Client: The target is a putative excisionase from Alphaproteobacteria, possibly just one domain of it: MKALADGLGTKSMNEPYLCSVSDAAKMLGVGRTKLYDMIAKGEILSMQIGTRRLVKVASIRALIERLTGGAA

The starting design is an 83-residue minibinder: GPFRLSPERLAIFRRIADSIERELRDEPDMDPRDRRDFRAALRNVLNPEEYLNRYPGGPPPGEDGNAEIARFFRAAVRAHRAQ

Computed backbone of the complex, before any changes:
């Protein structure tokens, strides 16, 4: 019932704030080595909990927008 | 008065908590040390105002088990003090 309203104007509101490195690499279409390079360069934002790294999904979306839209 | 976060900031902490819960659920075989660190991080982000009232200058390094989560808490303290 409320899922319809959530989907209309807020494209990323149902996405998790953080995702695994594996999911992030899949979203960007890159391997893990390239993803870690992007993290090191600050192109993708992440945080580490224990030994596991989680990637901020909003930074993935922002990068995709820059790479595919630029002009929009 | 007691430390209070904006609704926008609270929503961010809730979304972080949801992500941590999902990782705990999706990784039943997680290393026990990492599971402990995830549970500690979750506890702090579920109760961010309580945590910040205990550490008004922001958490000391290592106290919450994750220095990068502490960065989000310190940002909330800076935003509060700028009001």

What does the site look like?

Consultant: All structures and binding effects here are inferred by computation, not observed. The site spans target strands and loops. The target's Y17 meets I12, R15 and I16 from binder helix 1, plus F72 from helix 4. Target M47 lies against helix 4, and target I49 touches binder I20, F38 and A41. Among the polar contacts, binder S19 and E68 hydrogen-bond to the target backbone, binder D34 bonds to target T51, and binder E27 pairs with target R52.

Client: Is the interaction likely to be reinforced by the first round's swaps, R9E/F38L/A70F?

Consultant: Yes, it is predicted to be reinforced, and this becomes the baseline, the design that further swaps build on. In helix 2, L38 keeps the phenylalanine's contacts with target I49 and R52 but gives up L54. Binder positions 9 and 70 have no lasting target contact before or after. Elsewhere, binder F72 gains target L18 and S46, and binder I69 gains target I49, while binder E27 and D34 shed some packing. The smaller leucine may let the surfaces settle together, but no single swap can take the credit.

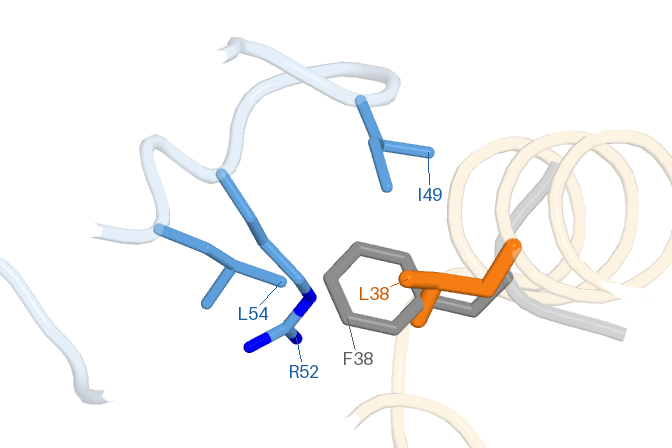
F38L beside target I49, R52 and L54, with the old side chain gray, the new one orange and target residues blue. Only one of the repeated predictions is pictured each time, with dashes for its possible hydrogen bonds; the text counts only contacts that most of the models share.

Client: Does D34E/L38Q/F73I compromise recognition of the target?

Consultant: Yes, predicted recognition is badly compromised, and no reliable bound arrangement emerges. In the baseline, D34 hydrogen-bonds to target T51 and pairs with R52, L38 covers target I49 and R52, and F73 touches target M47. Putting a polar glutamine against isoleucine is one plausible cost, though the longer acid or the lost ring could also matter.

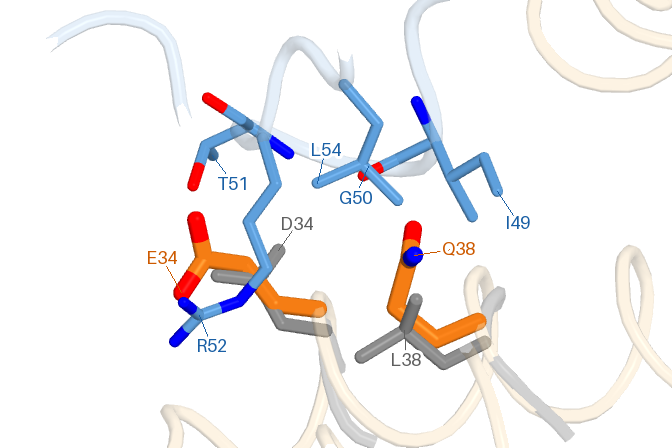
D34E and L38Q overlaid on the earlier pose, near target I49, T51 and R52.

Client: Real talk, is I20T/L38K/A76D bad news for binding?

Consultant: Yes, predicted binding suffers greatly, and the binder cannot be placed with confidence. Binder I20 and L38 both rest on target I49 in the baseline, while A76 in helix 4 grazes target Y17. Each swap puts a polar or charged group where a nonpolar one sits, and stripping water from such groups is probably costly.

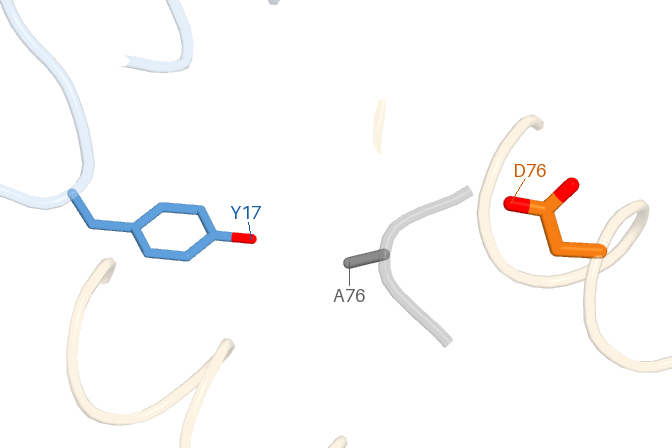
A76D overlaid on the earlier pose, near target Y17.

Client: Is M30Y/I69L/F72H tolerated without loss of affinity?

Consultant: No, much of the predicted affinity is lost, leaving no trustworthy geometry. The baseline has loop residue M30 against target R52, I69 against target M47 and I49, and F72 among target Y17, L18, S46, M47 and K56. The smaller, more polar histidine may fill that space poorly, but this round cannot separate the swaps.

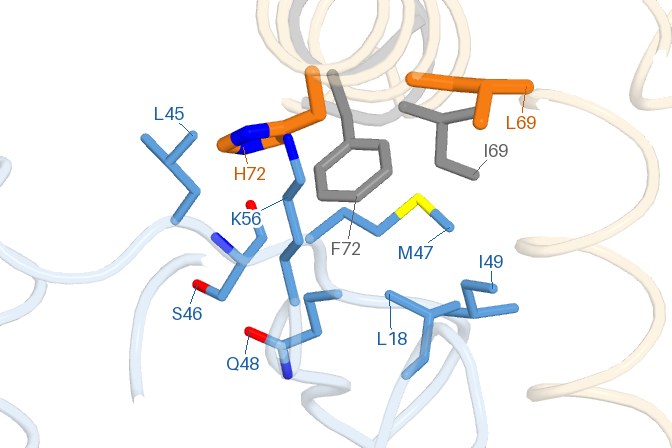
F72H and I69L overlaid on the earlier pose, with target L18, M47, I49 and K56.

Client: What does A41Y do to the strength of the complex?

Consultant: It is predicted to weaken it sharply. The alanine in helix 2 sits against target I49. Tyrosine keeps that contact and reaches M47, yet binder I20 and I69 both lose target I49, and binder F72 loses target S46. The bulky ring seems to prop the surfaces apart.

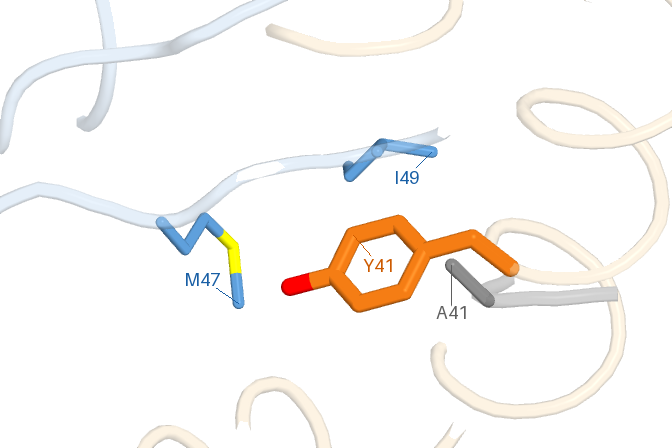
A41Y with target M47 and I49.

Client: Claim: the F72L variant is a better binder than the baseline. Agree or disagree?

Consultant: Disagree; it is expected to bind far worse. Leucine only brushes target Y17 and M47, whereas the ring also reaches L18, S46 and K56. Nearby, binder E68 loses its links to target Q48 and R53, and binder I69 leaves target M47. Being hydrophobic is apparently not enough at this position.

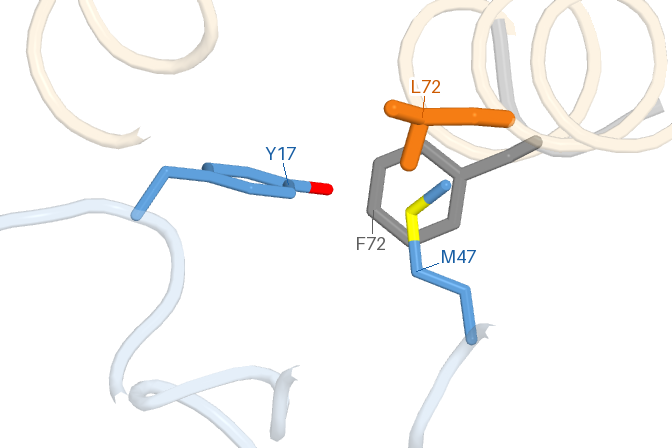
F72L with target Y17 and M47, the old binder overlaid on the new pose.

Client: Is R15A/E68K/I69V likely to reinforce the interaction?

Consultant: No, the prediction has it severely undermined. Binder A15 still touches target Y17, but V69 keeps only target M47 and loses I49. Binder K68 forfeits the glutamate's hydrogen bond to the target Q48 backbone and its salt bridge to R53. Reversing a charge beside an arginine is a reasonable suspect, though its share is unknown.

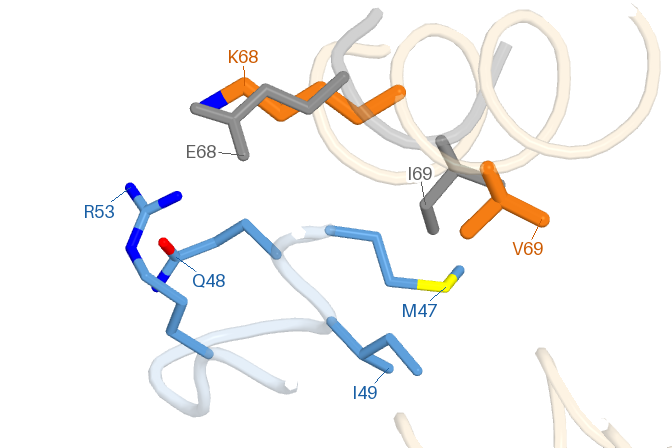
I69V and E68K with target M47, Q48, I49 and R53.

Client: Does M30L/F72D/A76L compromise recognition?

Consultant: Yes, modelled recognition falls steeply. Binder L30 retains target R52, L76 settles against target Y17, and D72 even forms a salt bridge with target K56. However, of the ring's packing partners only target M47 remains, and binder D34 and E68 lose their salt bridges. The new charge pair seems unable to repay those losses.

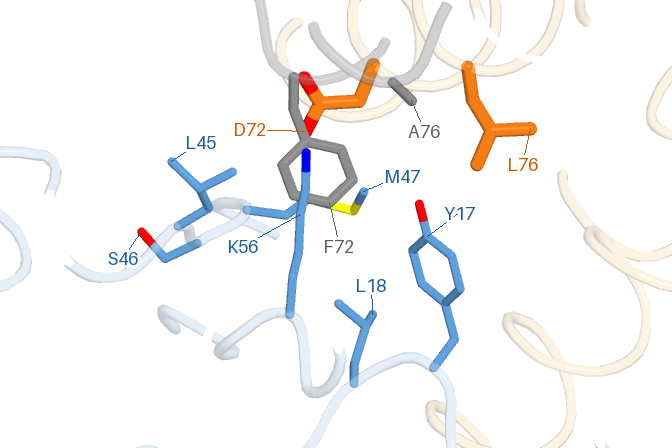
F72D and A76L with target Y17, L18, M47 and K56.

Client: Frankly, is F72Y bad news for binding?

Consultant: Yes, computed binding suffers heavily. Tyrosine adds only a hydroxyl, yet no dependable complex emerges, so there are no new contacts to read. I infer that the space around target Y17, L18 and M47 lacks either room or a hydrogen-bond partner for it.

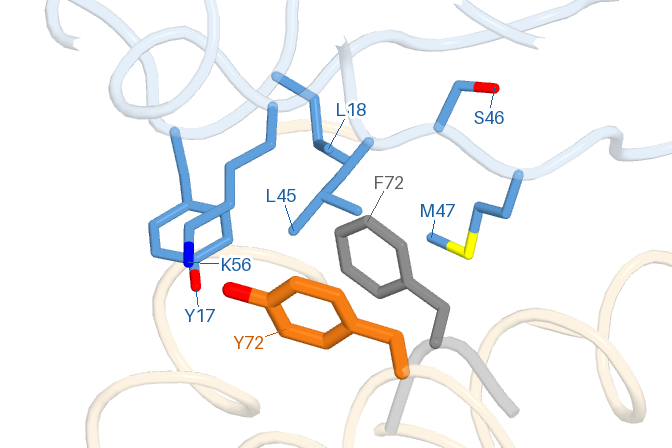
F72Y overlaid on the earlier pose, among target Y17, L18, M47 and K56.

Client: Is E23W tolerated with affinity intact?

Consultant: No, predicted affinity drops a long way. The glutamate in helix 1 lies against target L54. Tryptophan keeps that contact and adds target C19 and S20, but the binder's own I20 comes off target I49. Accommodating the ring may shift the helix, and removing an acid near target R52 may also hurt.

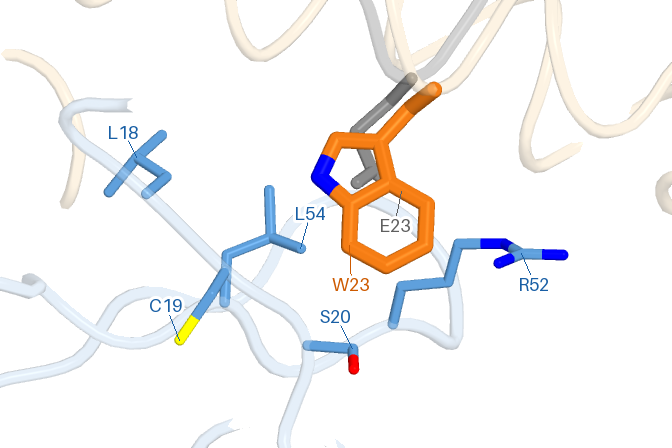
E23W with target C19, S20, R52 and L54.

Client: How does F72A affect the strength of the complex?

Consultant: It greatly weakens the modelled complex, and the binder's placement becomes uncertain. A methyl group cannot span the target surface from Y17 and L18 to M47 and K56, so it presumably leaves a gap.

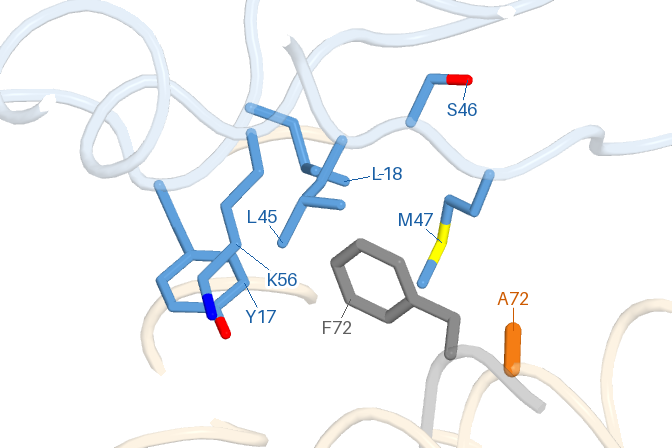
F72A with target Y17, L18, M47 and K56.

Client: Claim: H80D gives a better binder than the baseline. Do you agree?

Consultant: I agree; it is predicted to bind better and becomes the new baseline. The histidine in helix 4 has no stable target contact, whereas aspartate forms a salt bridge with target K56. Binder A75 and A76 also come to rest on target L45 and K56, respectively. Binder D34 loses some contact with target T51, and binder E68 its pairing with target R53, but fastening this end of the helix appears to outweigh that. Unlike D72, this acid reaches the lysine while leaving the phenylalanine in place.

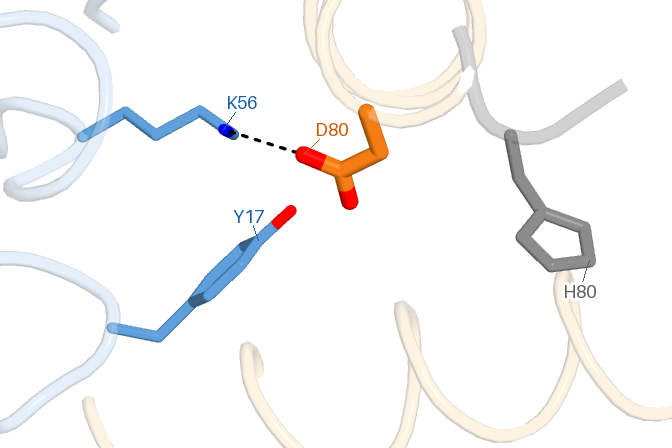
H80D with target Y17 and K56, the old binder overlaid on the new pose.

Client: Is the interaction likely to be reinforced by D34E/F72G/A75V?

Consultant: No, it is expected to be strongly undermined. Binder E34 still pairs with target R52 but loses the hydrogen bond to T51. Neither G72 nor V75 holds on to the target, and binder A76 and D80 both lose target K56. Binder E23 also ends up near the like-charged target D23. Helix 4 seems to lose its grip, though the blame cannot be divided.

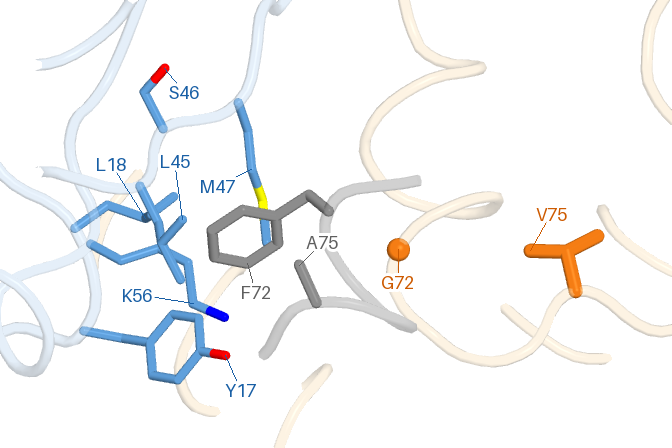
F72G and A75V with target Y17, L45, M47 and K56.

Client: With D80 now present, does F72A compromise recognition?

Consultant: Yes, predicted recognition is again far poorer. A72 makes no sustained target contact, binder A75 and A76 lose target L45 and K56, and binder D34 loses its salt bridge. Binder I69 picks up target M47 and I49, but apparently neither that nor D80 makes up for the ring.

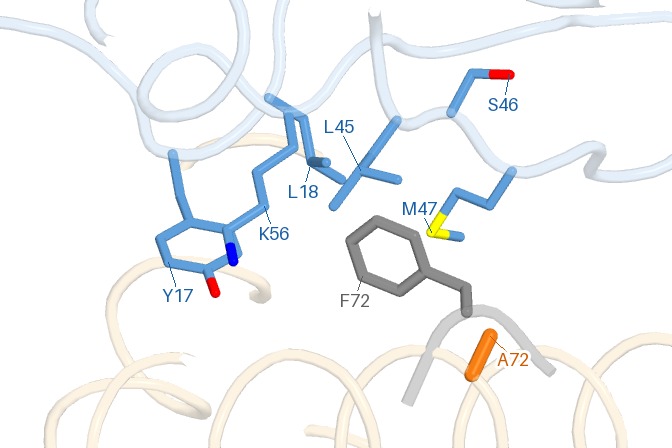
F72A with target Y17, L18, L45 and K56.

Client: Straight answer, is D34K bad news for binding?

Consultant: Yes, expected binding suffers badly, with no convincing docked arrangement. The aspartate in helix 2 hydrogen-bonds to target T51 and pairs with R52. Lysine would bring a positive charge toward that arginine, probably turning attraction into repulsion.

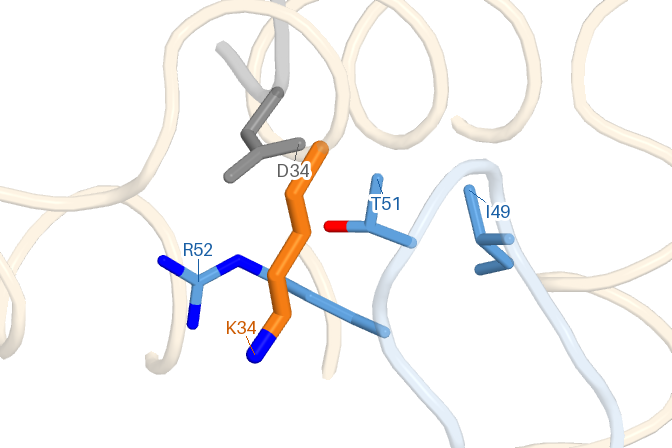
D34K overlaid on the earlier pose, near target I49, T51 and R52.

Client: Is I12E tolerated without losing affinity?

Consultant: No, the predicted loss is large. In helix 1, glutamate keeps the isoleucine's contact with target Y17, adds a hydrogen bond to it, and pairs with target K56. Meanwhile, binder A76 and D80 lose that same lysine. The new acid may be taking a partner from helix 4 while putting charge in a spot better suited to a hydrophobic group.

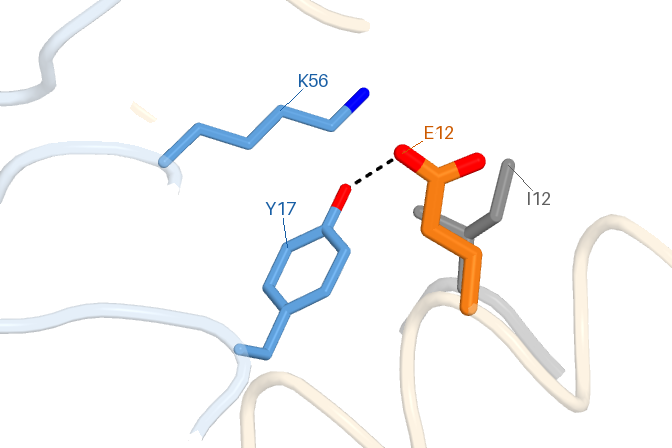
I12E with target Y17 and K56.

Client: Which design comes out best overall?

Consultant: The one carrying R9E/F38L/A70F/H80D. It is predicted to bind far better than the start, with a confidently modelled interface: GPFRLSPEELAIFRRIADSIERELRDEPDMDPRDRRDLRAALRNVLNPEEYLNRYPGGPPPGEDGNAEIFRFFRAAVRADRAQ

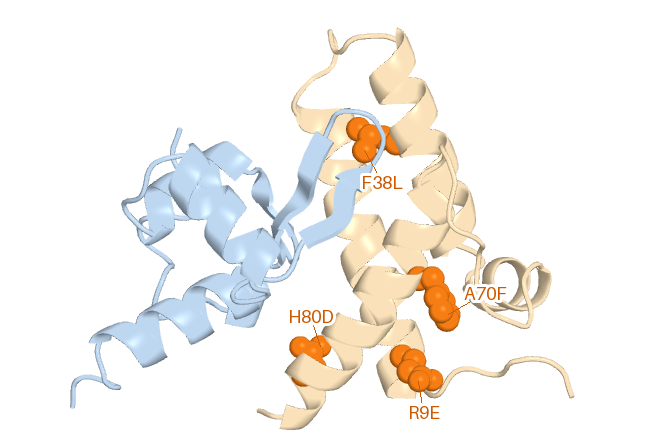
The whole final complex, with the target pale blue, the binder pale orange and side chains that differ from the start as orange spheres.

Client: So what does this target want from a binder?

Consultant: The predictions most clearly favor phenylalanine at binder position 72, nestled among target Y17, L18, L45, S46, M47 and K56. Leucine, alanine and tyrosine each fare far worse there. They also favor nonpolar cover for target Y17, including binder I12, and for target I49, through binder I20, L38 and a small A41. The evidence for positions 20 and 38 comes only from combined swaps.

Around that core, the favored design sets acids against the target's bases: binder D80 with target K56, and binder E23, E27 and D34 with target R52. It also keeps hydrogen bonds from binder S19 and E68 to the target backbone. The predictions argue against bulky rings at binder positions 23 and 41, positive charge at 34 and possibly 68, and an acid at 12. More generally, they warn that a side chain can gain contacts of its own while costing its neighbors more valuable ones.